# Mutating a nanobody against an MGMT family protein from Pyrodictiaceae

Target: MGELDRPYKRKENLIDELVYTIVQLIPIGYTVTYKAIAELLCMHPRRVALALRRNIKPIIVPCHRVVGTRSLGGYTPANVGFKEKLLQLEGALTRSRKLLKRINSAKQLMELIFNCKGRNCIVIDDH

Starting nanobody (both chains are numbered sequentially): QVQLQESGGGLVQAGGSLRLSCAASGNILGLLLVGWYRQAPGKEREFVAAIVGFSNIYYADSVKGRFTISRDNAKNTVYLQMNSLKPEDTAVYYCASGARQYWGQGTQVTVSS

Folding the sequences together gives this model.
Amino acid sequence: MGELDRPYKRKENLIDELVYTIVQLIPIGYTVTYKAIAELLCMHPRRVALALRRNIKPIIVPCHRVVGTRSLGGYTPANVGFKEKLLQLEGALTRSRKLLKRINSAKQLMELIFNCKGRNCIVIDDH
Amino acid sequence: QVQLQESGGGLVQAGGSLRLSCAASGNILGLLLVGWYRQAPGKEREFVAAIVGFSNIYYADSVKGRFTISRDNAKNTVYLQMNSLKPEDTAVYYCASGARQYWGQGTQVTVSS
């Protein structure tokens, strides 16, 4: 029996690890919204936020690159001020607090992760 | 680490079908982010289809309605069912895990007219 078929507690761990895997794919200079990750994984944005709050390896999993649609969101390892400085250092956030390469949809995130564009990356939701 | 092995390629007449397999060993998490790509001679490698998480499926426009991606969790295998094949589907097909971190060797698909 594979890990994907195991009881509820193990499935919850896999969900957290899936979120962390996606976040590790966000390059320096980019940010991704909780909404975009949630859409890609077919789950609620609150579940994505929970996974990120549980992240015990913030250096390896760059959770500071995950933001809200209307704000930077929180940053559990420290605070939102520190998150802001990290994003500025990475070139993702300007001094006027504008996010430059913010990914806010599953399609955009899919294009980033799978390195595809346009009609070669059309999202088809009929499963 | 994750090791991937594609199989199921071959020669088929236009209109025919093939099923490709991507068997994974190692870290099972890689099966949650699997994509199929293809590369025809003289062309860049292009995205074909992906399965993300437990049930989210994505296709390139050129294969929508003809190809179906699926995953068998018990066998740690992702499949690409290719129907209504056309000569332009001729390519080496690759599976990739972790959004292109790990690649298989590729399997040749040739569609004769």
């Amino acid at each position: 029996m594979g890990e994907l078929d195991r009881p509820y507690k193990r499935k919850e761990n896999l969900i957290d690890e899936l979120v962390y895997t996606i976040v590790q794919l966000i390059p320096i200079g980019y940010t991704v919204t909780y909404k975009a990750i949630a859409e890609l994984l077919c789950m609620h944005p609150r579940r994505v936020a929970l996974a990120l709050r549980r992240n015990i390896k913030p250096i390896i999993v760059p959770c500071h690159r995950v933001v809200g649609t209307r704000s930077l969101g929180g940053y559990t390892p420290a605070n939102v001020g520190f998150k802001e400085k990290l994003l500025q250092l990475e070139g993702a956030l300007t001094r006027s607090r504008k996010l430059l390469k913010r990914i806010n949809s599953a399609k955009q995130l899919m294009e980033l992760i799978f390195n595809c564009k346009g009609r070669n990356c059309i999202v088809i939701d009929d499963h | 680490q994750v090791q991937l092995q594609e199989s199921g390629g071959g020669l088929v007449q236009a209109g025919g079908s093939l099923r490709l397999s991507c068997a994974a060993s190692g870290n099972i998490l890689g099966l949650l982010l699997v994509g199929w790509y293809r590369q025809a001679p003289g062309k860049e490698r292009e995205f074909v289809a992906a399965i993300v998480g437990f049930s989210n499926i994505y296709y390139a426009d050129s294969v929508k309605g003809r190809f179906t991606i699926s995953r068998d969790n018990a066998k740690n295998t992702v499949y690409l069912q290719m129907n209504s094949l056309k000569p332009e589907d001729t390519a080496v097909y690759y599976c990739a895990s972790g959004a292109r971190q790990y690649w298989g060797q590729g399997t040749q698909v040739t569609v004769s007219s």

All structures and outcomes here are model predictions, not experimental measurements.

## The CDR loops and the target's helices

Does predicted binding get better or worse with L29F?

Prediction: Most likely neither, so the starting nanobody remains the reference. In CDR1, Leu29 lies against target Glu17 and Leu18, while Phe29 lies against Leu14 and Glu17. Trading one hydrophobic neighbor for another seems to be an even exchange.

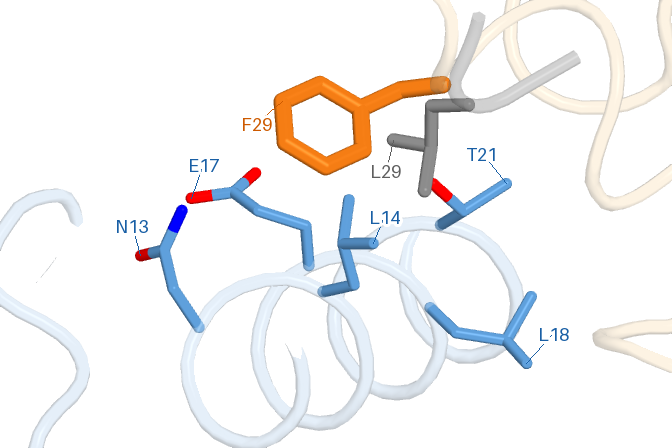
L29F beside target Leu14, Glu17 and Leu18, with the old side chain gray, the new one orange and target residues blue. Dashes in these pictures mark polar contacts in a single prediction; only those that persist from model to model count as bonds in the text.

Would the L33G/G98S mutant lose its grip on the target?

Prediction: Yes, its grip loosens sharply, and no reliable pose emerges. The binder's Leu33 only grazes target Leu18, Thr21 and Leu25, and its Gly98 grazes Leu25. Such light contacts don't explain the loss. Either mutation might disturb the shape of its loop.

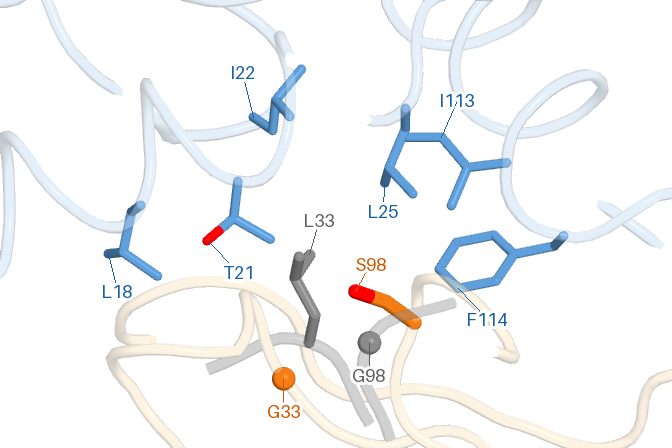
L33G/G98S with target Leu18, Thr21, Ile22 and Leu25.

Does V52R improve recognition of the target?

Prediction: No, recognition is far worse, with no dependable binding geometry. Val52 in CDR2 nestles against target Leu40 and Phe114. A long, charged arginine is probably hard to accommodate in that oily spot.

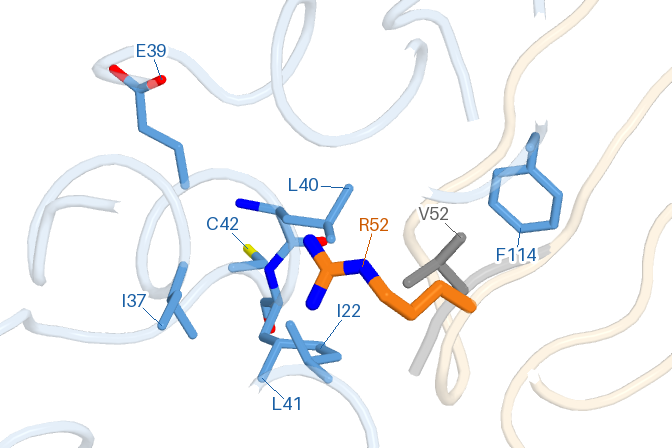
V52R laid onto the reference's pose, near target Leu40 and Phe114.

True or false: L29I/N56H/R100K binds less tightly than the reference.

Prediction: False; binding is roughly equal. The binder's Ile29 keeps target Glu17 but lets go of Leu18. His56 replaces a hydrogen bond to the target's Leu40 backbone with packing against Leu41 and Cys42, and Lys100 drops the arginine's contact with target Asn115. These positions appear to have some latitude, though gains could be masking losses.

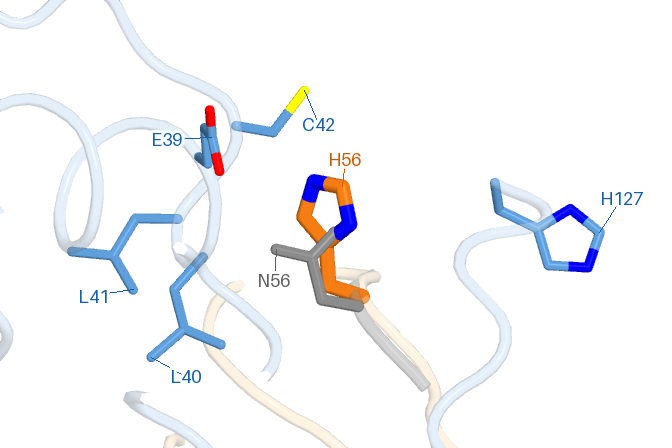
N56H near target Leu40, Leu41 and Cys42.

How does binding shift, if at all, with F54R/A99S/R100D?

Prediction: It shifts steeply downward, leaving the pose uncertain. In the reference, Phe54 touches target Lys11 and Ile15, Ala99 touches Ile113, and Arg100 touches Asn115. The mutant makes nonpolar side chains polar and reverses a charge, and any of these changes could be responsible.

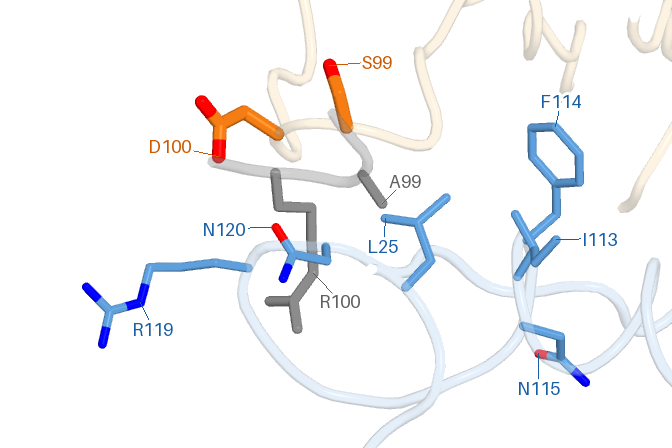
A99S/R100D near target Ile113, Phe114 and Asn115.

## CDR2, CDR3 and the target's C-terminal region

Is binding better or worse with S55R/N56R/Y58F?

Prediction: Better, most likely, and this mutant becomes the reference. In CDR2, Ser55 has no stable partner, whereas Arg55 reaches target Cys42 and Asp126. Arg56 moves the asparagine's hydrogen bond from the target's Leu40 backbone to that of Glu39, leans on Cys42 and forms a salt bridge with Asp125. Phe58 keeps the tyrosine's packing against target Leu40, Met110 and Val123.

The binder's Ile57 and Tyr59 also gain backbone hydrogen bonds with target Ile124 and Ile122, respectively. Positive charge plausibly suits this acidic tail, but no single mutation can take the credit.

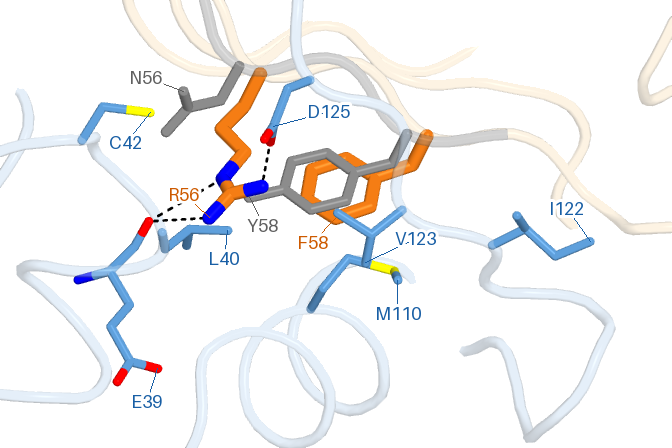
N56R/Y58F among target Glu39, Leu40, Met110, Val123 and Asp125.

Would G53F/A99L/R100T loosen the nanobody's grip?

Prediction: Yes, drastically, and the complex can't be placed with confidence. The reference's Gly53 just brushes target Leu18, Ala99 sits against Ile113, and Arg100 now hydrogen-bonds to the backbone of Leu112 and Ile113. Added bulk at 53 or 99 may not fit, and threonine may be too short for those bonds.

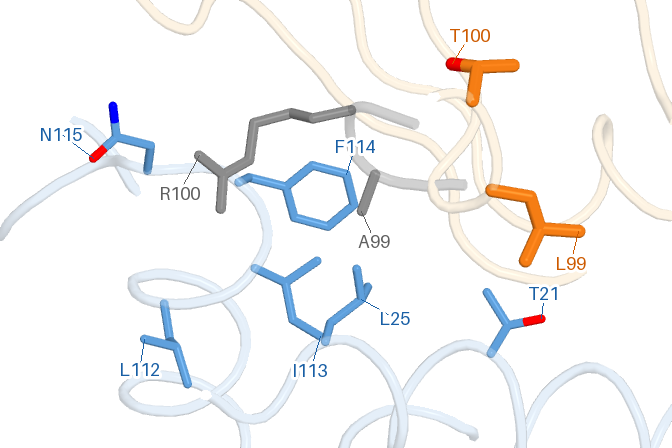
A99L/R100T laid onto the reference's pose, near target Leu112, Ile113 and Phe114.

Does A50Y give better recognition of the target?

Prediction: No; recognition is essentially unaffected. Like the alanine, Tyr50 in CDR2 rests on target Phe114. The binder's Leu33 shifts from Phe114 to Leu18 and Thr21, and its Asp61 and Arg100 lose hydrogen bonds to the target's backbone. The ring seems to fit by rearranging contacts, with no net benefit.

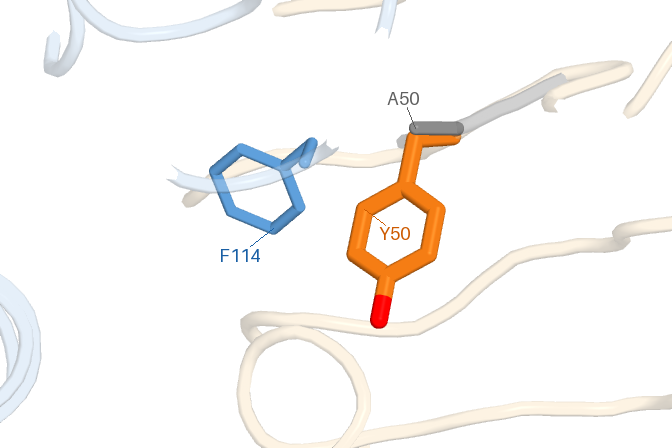
A50Y beside target Phe114.

True or false: F54L/Y59N binds less tightly than the reference.

Prediction: False; the two bind about equally. The binder's Leu54 gives up the phenylalanine's contact with target Ile15. Asn59, like the tyrosine, touches target Ile124 and bonds backbone to backbone with Ile122. That bond needs no particular side chain, which may explain the tolerance.

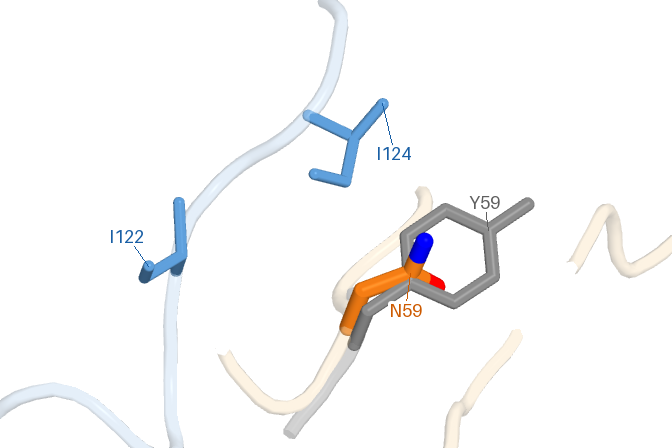
Y59N beside target Ile122 and Ile124.

Which way, if any, does G35L move binding?

Prediction: It moves downward. Gly35 in CDR1 hardly reaches target Phe114, while Leu35 presses against it. However, the binder's Leu33 loses Phe114, its Val52 loses target Leu40, and its Leu29 loses target Leu18. The leucine probably crowds its neighbors out of useful contacts.

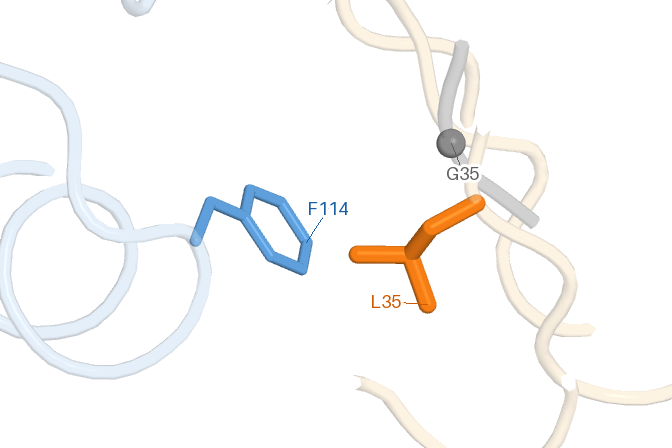
G35L beside target Phe114.

Does binding get better or worse with R56S/F58Y/Q101E?

Prediction: Most likely neither. The binder's Ser56 gives up the arginine's contacts, including the salt bridge to target Asp125. Both it and Tyr58 hydrogen-bond to the target's Leu40 backbone, and Tyr58 keeps the ring's packing. Glu101 loses faint contacts with target Thr21 and Leu25, while the binder's Arg55 gains a bond to the Cys42 backbone. The salt bridge thus looks replaceable, perhaps by these new bonds.

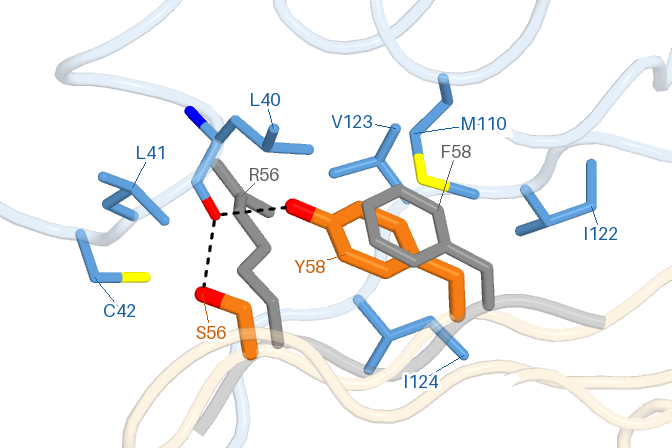
R56S/F58Y among target Leu40, Cys42, Met110 and Val123.

Would V34T/R100Q weaken the hold on the target?

Prediction: No, the hold tightens, and both mutations enter the reference. Thr34 in CDR1 skims target Phe114, just as valine does. Gln100 in CDR3 keeps the hydrogen bond to the target's Ile113 backbone, drops Leu112 and Asn115, and settles against Phe114. The binder's Leu33 adds packing on target Leu18 and Thr21. Neutral glutamine may suit this hydrophobic surface better than arginine, though Thr34 could contribute indirectly.

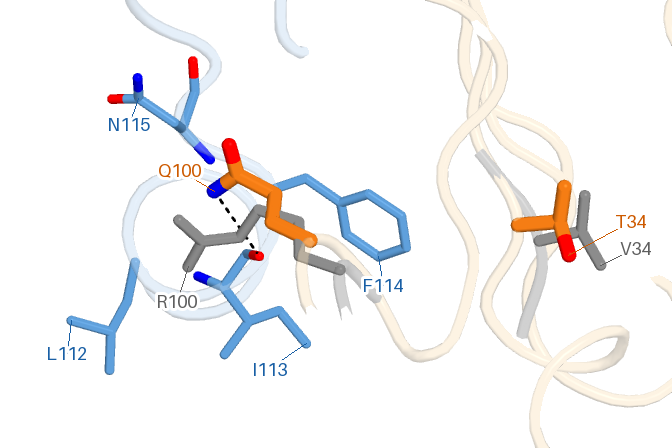
V34T/R100Q with target Leu112, Ile113, Phe114 and Asn115.

Does G98Y improve recognition?

Prediction: Yes, recognition improves, and this mutant is the new reference. Gly98 in CDR3 makes only glancing contact with target Leu25, whereas Tyr98 lays its ring against Thr21. This mutation acts alone, and the likely reason for the gain is that it covers more of the target's helix without displacing other contacts.

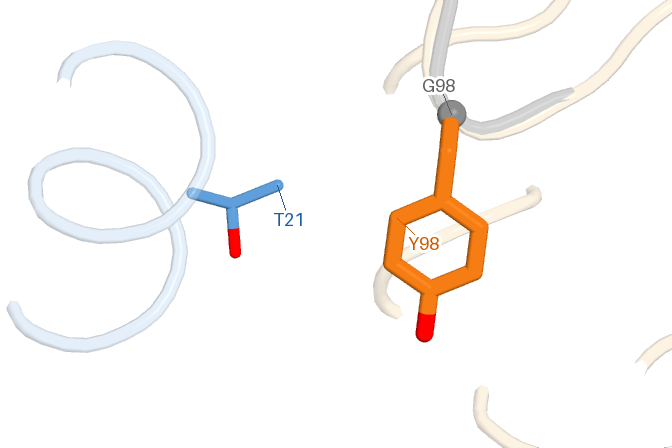
G98Y beside target Thr21.

## The hydrophobic patch and its rim

True or false: R56T/F58Y/A99P binds less tightly than the reference.

Prediction: True, and by a wide margin. The binder's Thr56 trades the arginine's contacts for a bond to the target's Leu40 backbone, and Tyr58 packs as before. Pro99 still touches target Ile113 and Phe114, but the binder's Leu33 and Gln100 lose Phe114, and its Gln101 loses target Leu25. Since similar changes at 56 and 58 are tolerated in R56S/F58Y/Q101E, suspicion falls on proline distorting CDR3.

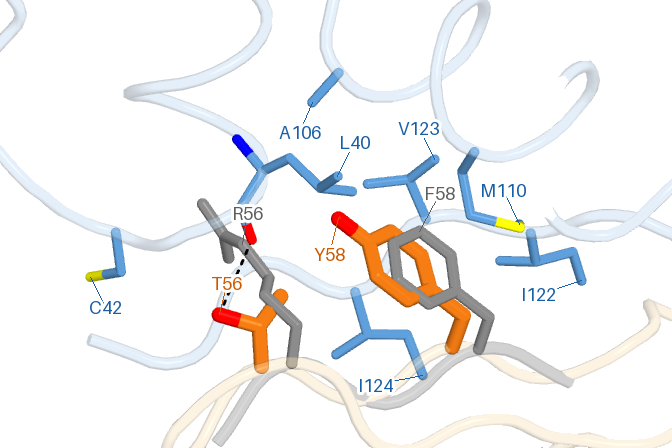
R56T/F58Y among target Leu40, Cys42, Met110 and Val123.

How, if at all, does binding shift with F58K?

Prediction: It falls steeply, and no convincing pose is found. The binder's Phe58 covers target Leu40, Met110 and Val123, as tyrosine also can. Lysine presumably lacks the broad, flat face for that job and brings a charge into a nonpolar site.

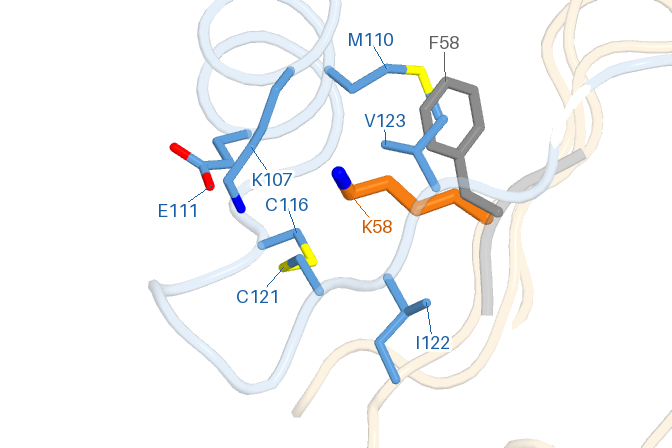
F58K near target Met110, Ile122 and Val123.

Is binding better or worse with F58Y/A99I?

Prediction: Much worse, most likely. The binder's Tyr58 retains the ring's packing and adds a bond to the target's Leu40 backbone. Ile99 keeps target Ile113 and Phe114 and also reaches Leu25, but the binder's Leu33 loses target Ile22 and Phe114. With tyrosine tolerated at 58 earlier, crowding by isoleucine is the likelier cause.

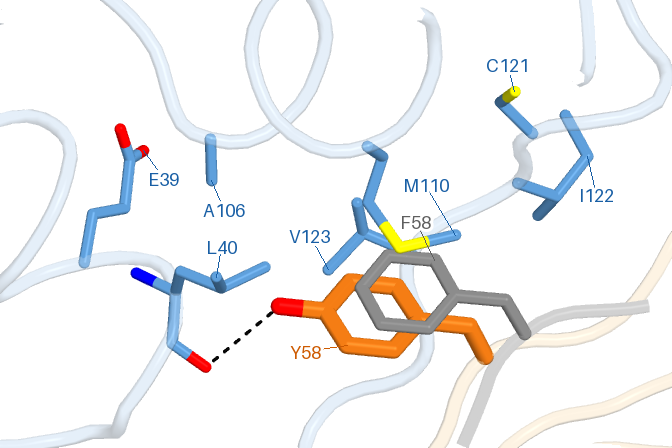
F58Y among target Leu40, Met110 and Val123.

Would L31I/Q101S cost the nanobody any grip?

Prediction: No, its grip stays about the same. Neither leucine nor isoleucine at CDR1 position 31 has a lasting target contact. In CDR3, Gln101 rests on target Leu25, which Ser101 only brushes. Both positions appear peripheral.

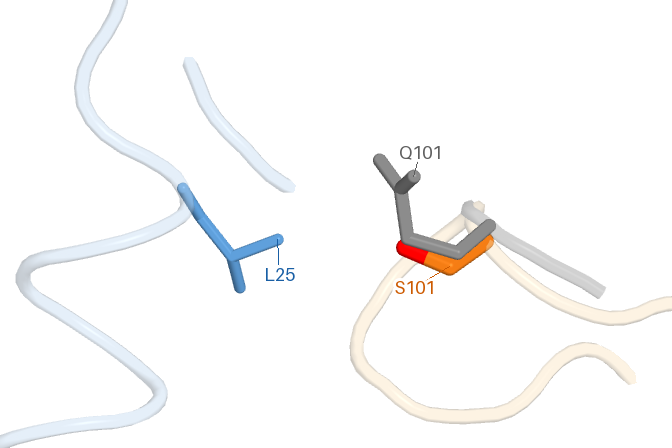
Q101S beside target Leu25.

Does Y59N/A99I improve recognition of the target?

Prediction: No, recognition worsens greatly. The binder's Asn59 keeps target Ile124 and adds a backbone bond with Ile122. Ile99 leaves target Ile113 and Phe114 for Thr21, while the binder's Leu33 loses Thr21 and Ile22. Y59N is tolerated alongside F54L, so the evidence again points toward the larger side chain at 99.

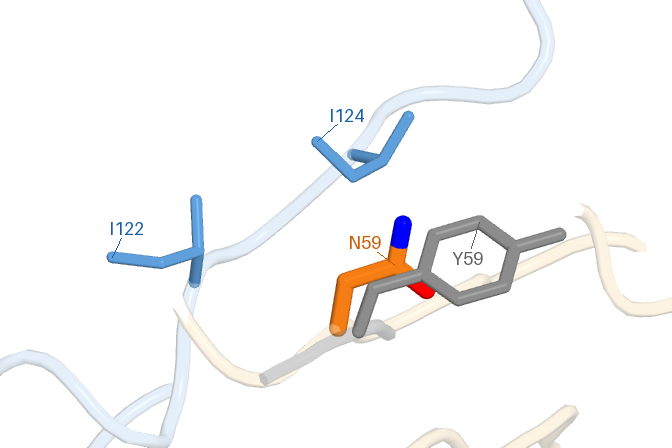
Y59N next to target Ile122 and Ile124.

## What this target wants from a binder

The best design carries V34T/S55R/N56R/Y58F/G98Y/R100Q. It has a confidently modelled interface and is predicted to bind far better than the starting nanobody.

Its sequence: QVQLQESGGGLVQAGGSLRLSCAASGNILGLLLTGWYRQAPGKEREFVAAIVGFRRIFYADSVKGRFTISRDNAKNTVYLQMNSLKPEDTAVYYCASYAQQYWGQGTQVTVSS

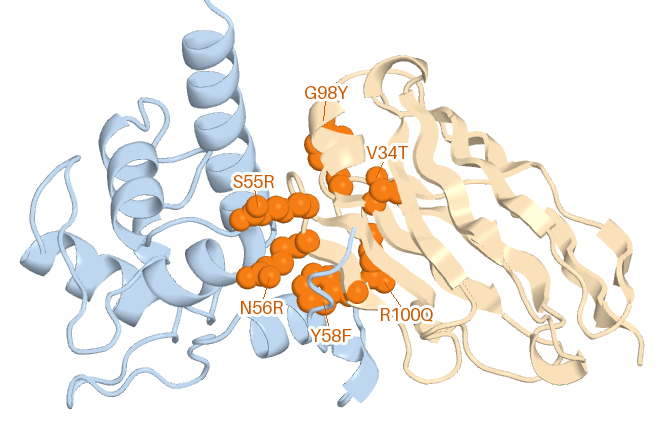
The whole final complex, with the target pale blue, the binder pale orange and side chains that differ from the start as orange spheres.

The predictions favor a close hydrophobic fit around target Phe114, made by the binder's Leu33, Tyr37, Phe47, Ala50, Val52, Ala99 and Gln100. They also favor an aromatic ring at binder position 58, over target Leu40, Met110 and Val123. Along the target's helix from Leu14 to Thr21, the binder's Leu29, Leu32 and Leu33 supply nonpolar packing, and tyrosine at 98 adds to it.

At the edges, the predictions favor arginines at binder positions 55 and 56 near the acidic tail, together with Phe58, although the salt bridge is not essential. They likewise favor Gln100, which bonds to the target's backbone, in combination with Thr34. Binder positions 29, 31, 50, 54, 59 and 101 accept some variation.

The predictions argue against positive charge at binder positions 52 and 58, and against bulk at 35. Position 99 looks best left as alanine: every mutant that changes it fares far worse, though each also carries other mutations. An added contact seems to pay off only when the neighboring side chains can keep theirs.